# Side-chain swaps in a nanobody against a bacterial pyridoxamine 5'-phosphate oxidase domain protein

The target is a bacterial pyridoxamine 5'-phosphate oxidase N-terminal domain-containing protein, and the binder is a 123-residue nanobody.

Target sequence: MVVLPEQVCKAWDNRKDAVVFSTADVNGVPNSIYVKSVSRYSESLIVIVDNYFHKTRKNILAGGKASILFITNEGKSYQLKGSVRYLQSGEIYDDMKRWNPSRHPGHAAACLEVEEVYSGSERIA

Starting nanobody: EVQLLESGGGLVQPGGSLRLSCAASGFSMSLYILSWVRQAPGKGPEWVSGIRYEGNLTYYADSVKGRFTISRDNSKNTLYLQMNSLRAEDTAVYYCARGFFLSLGRPLYYSYRGQGTLVTVSS

Here is the predicted structure of the unmutated complex.
């Protein structure tokens, strides 16, 4: 895991809307979804809530790599890449259940362990 | 350089109150989850309370719920812990720290914490 640069933490807090969360199956076929239920948990961990996953859930459980792509209100794009843990209990899951809107099921916390950070096409971490 | 400086500890009788402060420098508190951690003599660190960077979600160990209140003032880059109804078992050195207390099953570890402030609760 890498520590998110402070620049990226600021950019994350200035996101323009939903992020794009991308996963791949065992054959490398990608699946991308828009997600609004996301939060930084630590300096290296992003939680994406499984409210309505389908193919994304299957890809995560198969152990593939994933990415988050987001854009700021100023139009700068960032990509976070890493491994995903699918958590249905524990402190990260319990924290997620407190901030995920109660109208949503919150089946699990998909925890992205960030390994690579990009600003546009350039790797910065 | 990231620095955290705790203050407000002291000697207090059981049932008393203290307010701890943590002044942060070298980083913006608004970007981080913050915690209070305490360490009693001869014991390992114990997470006490946490607050999300959104500021409206607070977390407490069962041993302090209803007695302690965590808060933050991001404009002053300062974290607080209001401790009421203090008990002898609250005696410890109190540290403020960046982050929540777990990273996917890893031991309680904070890369940044201050030197701490001593709280002694005795008759």
């Amino acid at each position: 895991m890498v520590v998110l640069p402070e620049q990226v933490c600021k950019a994350w807090d200035n996101r323009k809307d939903a992020v794009v969360f991308s996963t791949a199956d065992v054959n490398g076929v990608p699946n991308s979804i828009y997600v609004k239920s996301v939060s930084r948990y630590s300096e290296s961990l992003i939680v994406i809530v499984d409210n309505y996953f389908h193919k994304t859930r299957k890809n995560i459980l198969a152990g593939g790599k994933a990415s988050i792509l987001f854009i700021t209100n100023e139009g700068k794009s960032y990509q976070l890449k890493g491994s995903v843990r699918y958590l249905q209990s524990g402190e990260i899951y319990d924290d997620m259940k407190r901030w995920n809107p109660s109208r949503h099921p919150g089946h699990a916390a998909a925890c992205l362990e960030v390994e690579e950070v990009y600003s546009g096409s350039e790797r910065i971490a | 350089e990231v620095q955290l400086l705790e203050s407000g500890g002291g000697l207090v009788q059981p049932g008393g109150s203290l307010r701890l402060s943590c002044a942060a420098s070298g980083f913006s508190m608004s970007l981080y989850i913050l915690s209070w951690v305490r360490q009693a003599p001869g014991k390992g660190p114990e997470w006490v309370s946490g607050i999300r960077y959104e500021g409206n979600l607070t977390y407490y160990a069962d041993s302090v719920k209803g007695r302690f209140t965590i808060s933050r003032d991001n404009s002053k880059n300062t974290l607080y812990l209001q401790m009421n109804s203090l008990r002898a078992e609250d005696t410890a050195v109190y540290y403020c720290a960046r982050g929540f207390f777990l990273s996917l099953g890893r031991p309680l570890y904070y890369s940044y914490r201050g030197q701490g402030t001593l709280v002694t609760v005795s008759s």

The target site runs along S39, R40, Y41 and E43, with one helical patch at E6, C9, K10, W12 and D13 and another at E91, D95, R98 and W99. Numbering is sequential along each chain and follows no antibody scheme. Every structure and binding outcome here is a computational prediction, not a measurement.

## F100->L and L104->F

With these two CDR3 swaps in place, predicted binding falls. In the starting design, F100 rests against target Y41, and L104 against target L45, R85 and I92. The variant has no reliable pose, so neither swap can be singled out.

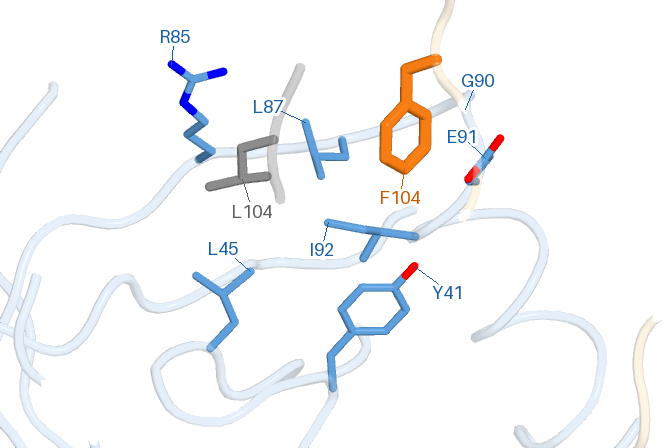
L104->F is laid onto the earlier pose, with the old side chain gray, the new one orange, and target residues including L45, R85 and I92 blue. These views use one predicted model apiece and draw its polar contacts as dashes; the description keeps to bonds found in a majority of the models.

## L57->Y and R106->Y

All told, this variant is predicted to bind more weakly. Beforehand, L57 in CDR2 lies against target W99, while R106 in CDR3 only grazes target M1. A bulkier ring may fit poorly beside W99, but the new pose is too uncertain to tell.

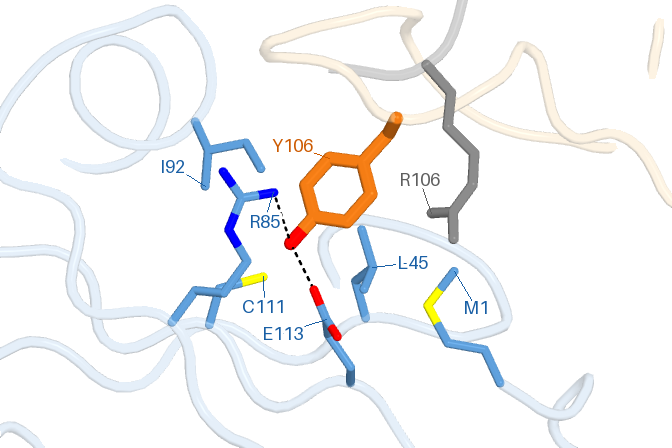
R106->Y is shown with target residues including M1, L45 and R85.

## G105->S

The computed verdict on G105->S is detrimental. This CDR3 glycine has no stable target contact and the variant cannot be placed confidently, so contacts do not explain the loss. The starting nanobody remains the best design so far.

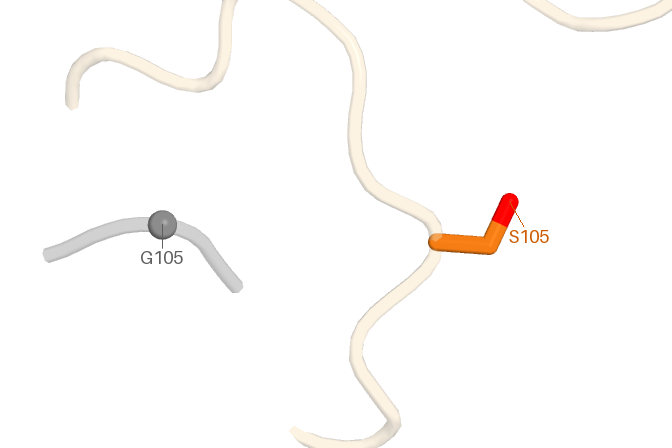
G105->S is laid onto the earlier pose, with no target residue close enough to draw.

## G55->H and L102->R

With G55->H and L102->R in place, predicted binding rises. In CDR2, H55 sets a ring against target W99, where glycine made no lasting contact. In CDR3, L102 brushed target Y41 and E91, and R102 brushes only E91. Binder R52 also gains a hydrogen bond to the target R40 backbone and packing with D95, while binder Y53 meets target D13.

Both ring packing and charge complementarity could help, but their shares cannot be separated. The pair is carried forward.

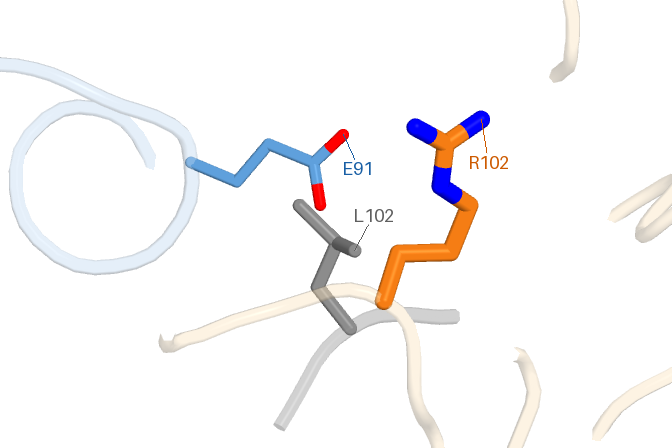
L102->R is shown with target E91.

## Y53->L

Overall, the Y53->L variant is expected to bind far more weakly. This CDR2 tyrosine packs against target D13 and R40 and hydrogen-bonds to S39 and the R40 backbone. A leucine side chain cannot form hydrogen bonds, but without a dependable pose the cause remains open.

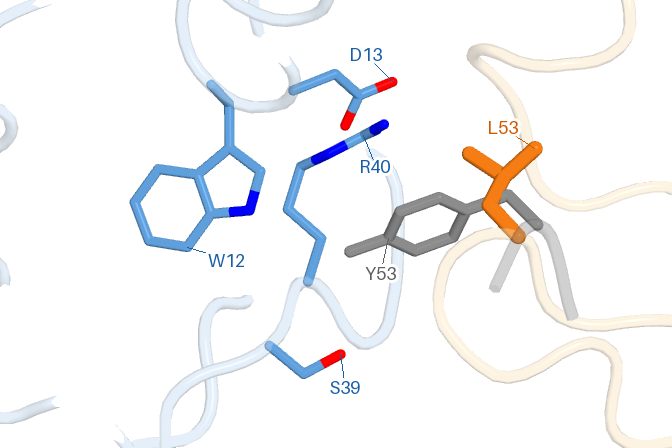
Y53->L is shown with target W12, D13, S39 and R40.

## R52->K

R52->K is predicted to be detrimental. Lysine preserves this CDR2 position's hydrogen bond to target S39 and salt bridge with D95, but loses the R40 backbone bond and the packing against D95. Binder Y53 also loses its bond to target S39. Arginine's broad guanidinium group probably serves more partners than a single amine can.

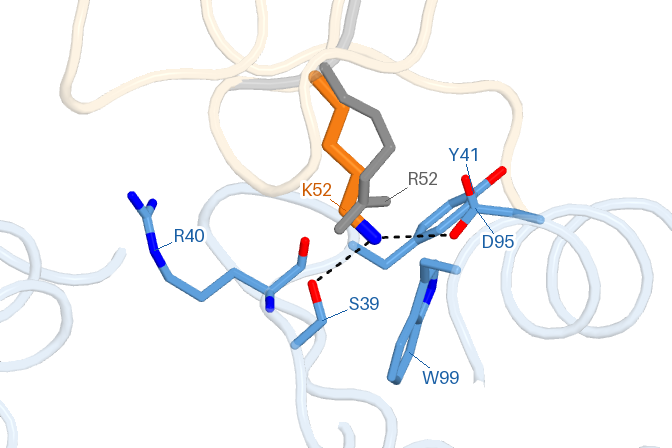
R52->K is shown with target S39, R40, Y41, D95 and W99.

## Y53->A

With Y53->A in place, predicted binding stays about level, and the swap is not kept. Alanine retains only a glancing contact with target R40. However, binder E54 gains a hydrogen bond to target W12, binder Y32 reaches target E6, and binder I33 shifts from target Y41 to S42. These adjustments may offset the missing ring.

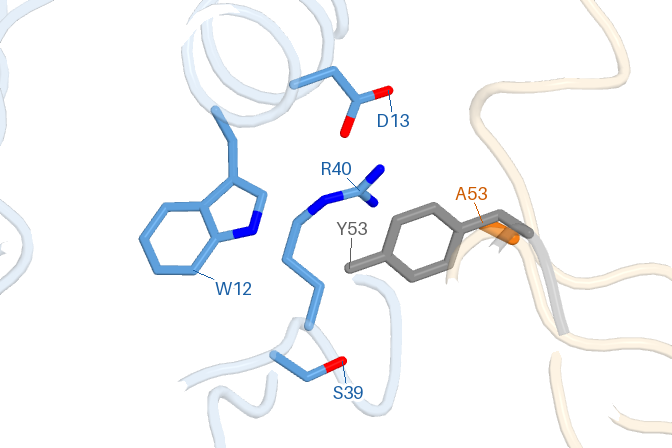
Y53->A is shown with target W12, D13, S39 and R40.

## Y53->S

All told, the Y53->S variant binds about the same in the model and is set aside. Serine hardly reaches target R40, but binder E54 hydrogen-bonds to target W12 and the R40 backbone, despite nearing the like-charged D13. Again, the glutamate seems to cover for a small neighbor.

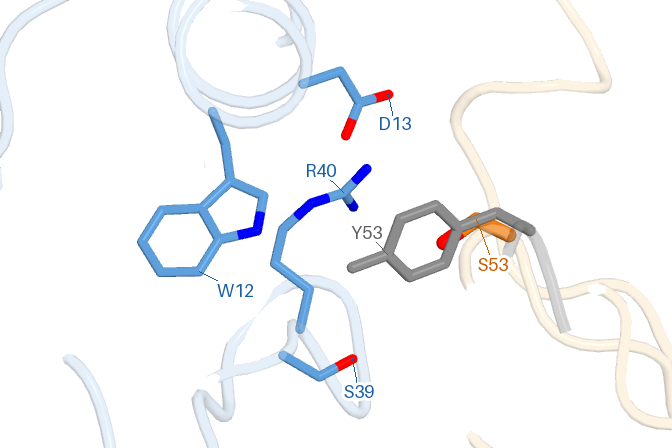
Y53->S is shown with target W12, D13, S39 and R40.

## R52->Q and S111->R

The computed verdict on this pair is strongly detrimental. Neutral glutamine cannot reproduce R52's salt bridge with target D95, and the CDR3 swap replaces a serine that hydrogen-bonds to target E43. No trustworthy pose emerges, and either change could be responsible.

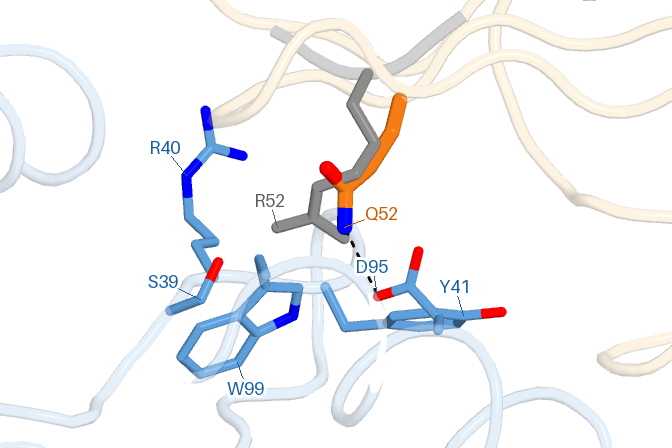
R52->Q is shown with target S39, R40, Y41, D95 and W99.

## H55->Q and R98->K

With these swaps in the binder, predicted binding falls sharply. They remove the ring against target W99 and shorten the CDR3 side chain that forms a salt bridge with target E43. Either contact may suffer, although the variant's placement is too doubtful to show which.

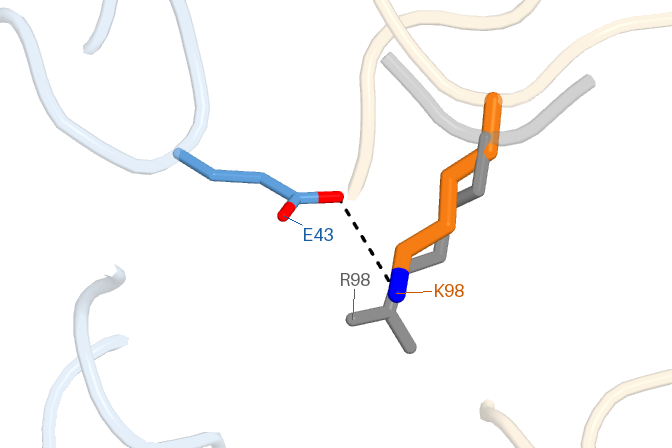
Binder R98->K is shown with target E43.

## Y59->W

The Y59->W variant is predicted to bind far more weakly. Y59 in CDR2 hydrogen-bonds to target D95 and lies against target D95 and R98. Tryptophan is larger and lacks the hydroxyl, so it plausibly spoils this fit, though there is no reliable pose to confirm it.

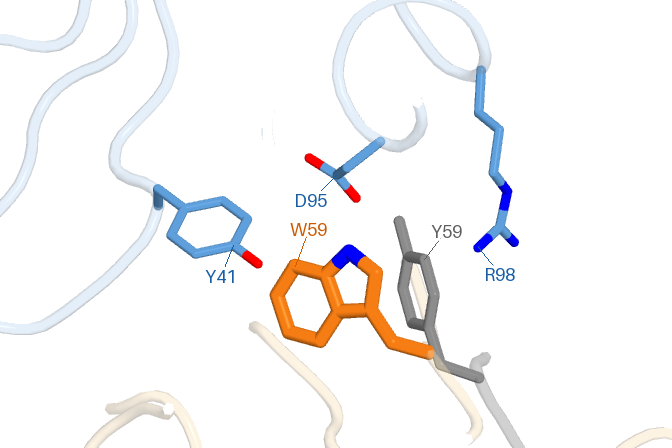
Y59->W is shown with target Y41, D95 and R98.

## G105->S with H55 and R102 present

The computed verdict on G105->S is now beneficial, and the swap joins the best design so far. Neither residue holds a target contact, so contacts leave the gain unexplained. Serine restricts the backbone more than glycine does, which might suit this version of CDR3 but not the starting one.

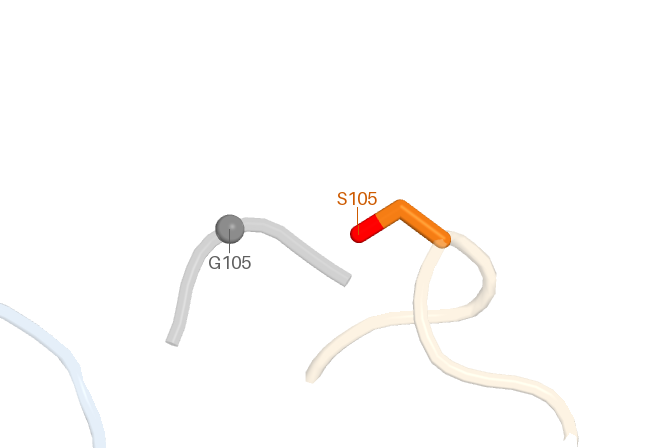
G105->S is shown with the old binder laid onto the new pose and no target residue close enough to draw.

## L31->Y

With L31->Y in place, predicted binding falls. The CDR1 tyrosine keeps leucine's packing with target E6 and K10 and its backbone bond to R40, and adds C9 and D13. Meanwhile, binder Y53 loses its bond to target S39, and binder E54 approaches the negative target D13. Disturbing CDR2 may cost more than the added contacts return.

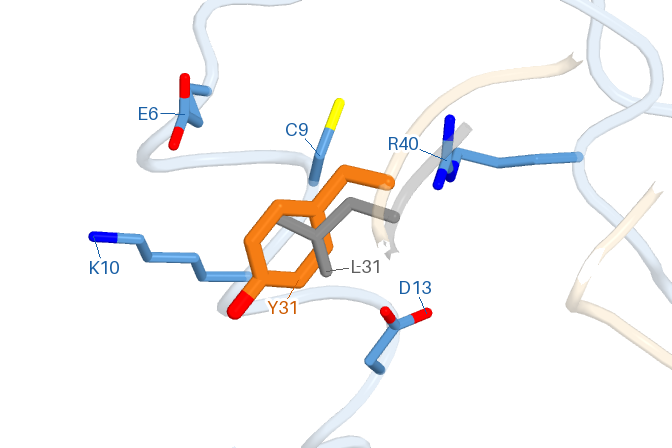
L31->Y is shown with target E6, C9, K10, D13 and R40.

## Y32->R and F101->K

All told, this variant is expected to bind far more weakly. In CDR1, R32 trades packing against target E43 for salt bridges with E6 and E43, but sits near the positive target R40. In CDR3, K101 exchanges a faint contact with target D95 for a salt bridge with E91. Binder Y53 loses its target D13 packing and S39 bond. Repulsion and these losses may outweigh the new charge pairs.

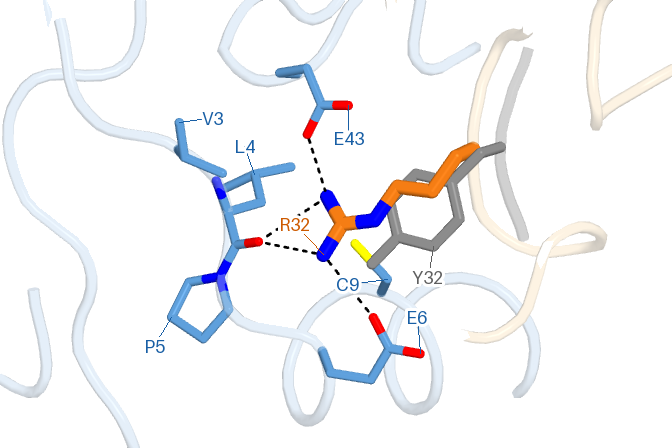
Y32->R is shown with target residues including L4, E6 and E43.

## Y53->E

Y53->E is predicted to be strongly detrimental. Glutamate holds none of tyrosine's contacts, and its charge is probably unwelcome near target D13. Binder E54 finds target R15 and the R40 backbone, but does not gain the W12 bond seen with alanine or serine.

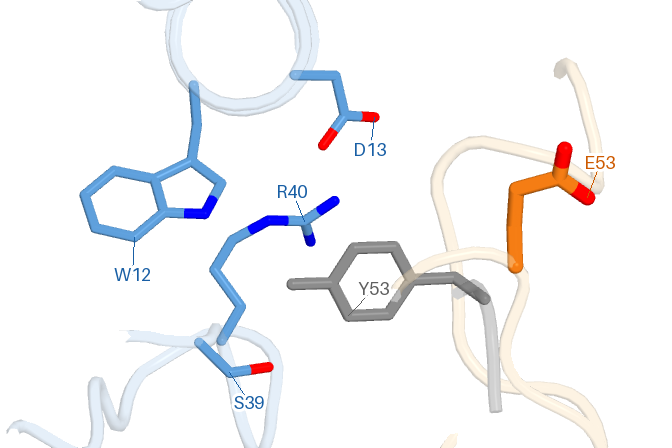
Y53->E is shown with target W12, D13, S39 and R40.

## E54->D

With E54->D in place, predicted binding rises. The shorter CDR2 acid keeps its hydrogen bond to target S39, and binder Y53 gains one to target W12. Removing a methylene group may let the loop settle more favorably. The swap is carried forward.

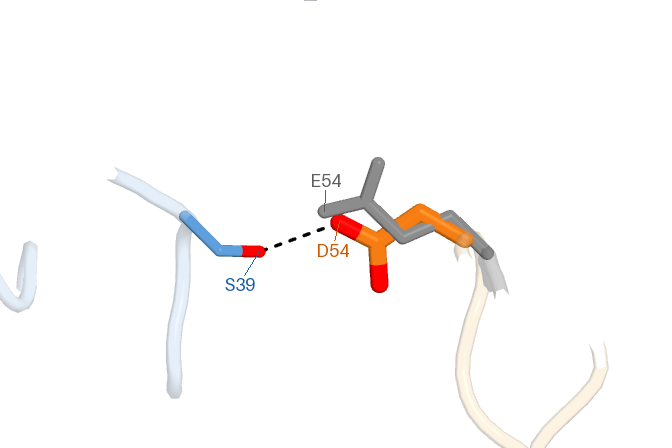
E54->D is shown with target S39.

## Y53->A with D54 present

This time, the Y53->A variant is predicted to bind far more weakly. Alanine gives up the contacts with target W12, D13, S39 and R40, and binder F100 loses its packing against target D95. Unlike E54, D54 gains no bond to W12, perhaps because it is too short. Tolerance at one position thus appears to depend on its neighbors.

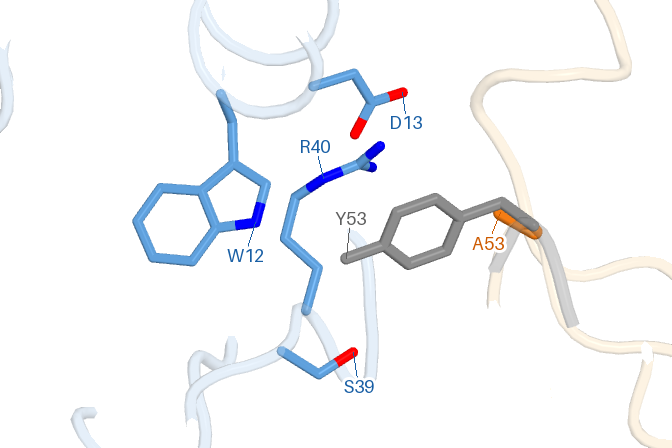
Y53->A is shown with target W12, D13, S39 and R40.

## L104->F

The computed verdict on L104->F is inconsequential, and it is not kept. In this background neither side chain steadily touches the target, which may explain the tolerance. Binder F100 loses its contact with target D95 at little apparent cost.

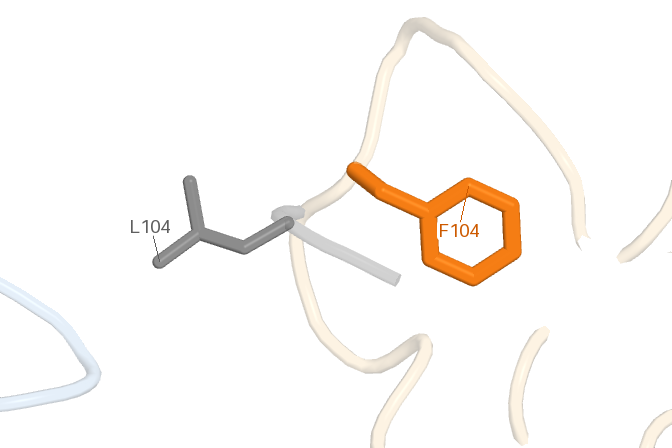
L104->F is shown with the old binder laid onto the new pose and no target residue close enough to draw.

## E54->D, G55->H, L102->R and G105->S together

The best design overall carries these four swaps. Its predicted binding is far better than that of the starting nanobody, and its interface is modelled with moderate confidence.

Final nanobody: EVQLLESGGGLVQPGGSLRLSCAASGFSMSLYILSWVRQAPGKGPEWVSGIRYDHNLTYYADSVKGRFTISRDNSKNTLYLQMNSLRAEDTAVYYCARGFFRSLSRPLYYSYRGQGTLVTVSS

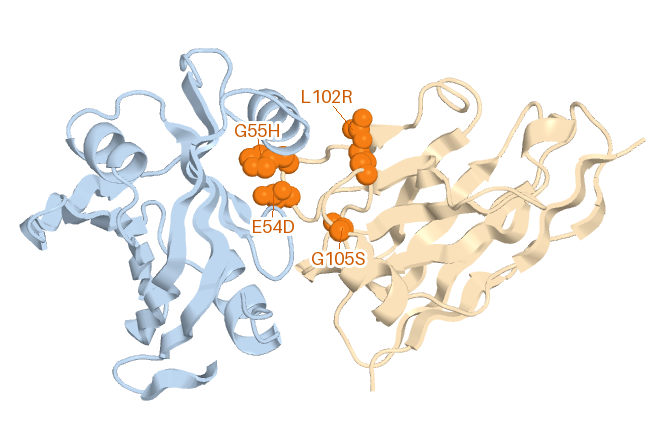
The final complex shows the target in pale blue, the binder in pale orange, and the changed side chains as orange spheres.

## What this target wants from a binder

The predictions favor an interface centered on CDR2. Arginine at 52 links target S39, R40 and D95, while tyrosine at 53 and aspartate at 54 supply hydrogen bonds around target S39 and W12. Histidine at 55 and leucine at 57 cover target W99, and tyrosine at 59 bonds to target D95.

Around this core, the favored design keeps leucine at 31 against the target's E6 to K10 helix, tyrosine at 32 and arginine at 98 against target E43, and phenylalanine at 100 on target Y41. Arginine at 102 pairs with target E91. Apart from 31, these flanking positions are tested only in paired swaps, as are 55 and 57, so their individual preferences are less certain. Serine at 105 is favored once H55 and R102 are present.

The predictions argue against lysine at 52, larger rings at 31 and 59, and leucine or glutamate at 53. Small residues at 53 are tolerated beside E54, but alanine is costly beside D54. Added packing or salt bridges bring no predicted gain in the variants that also disturb Y53's hydrogen bond to target S39.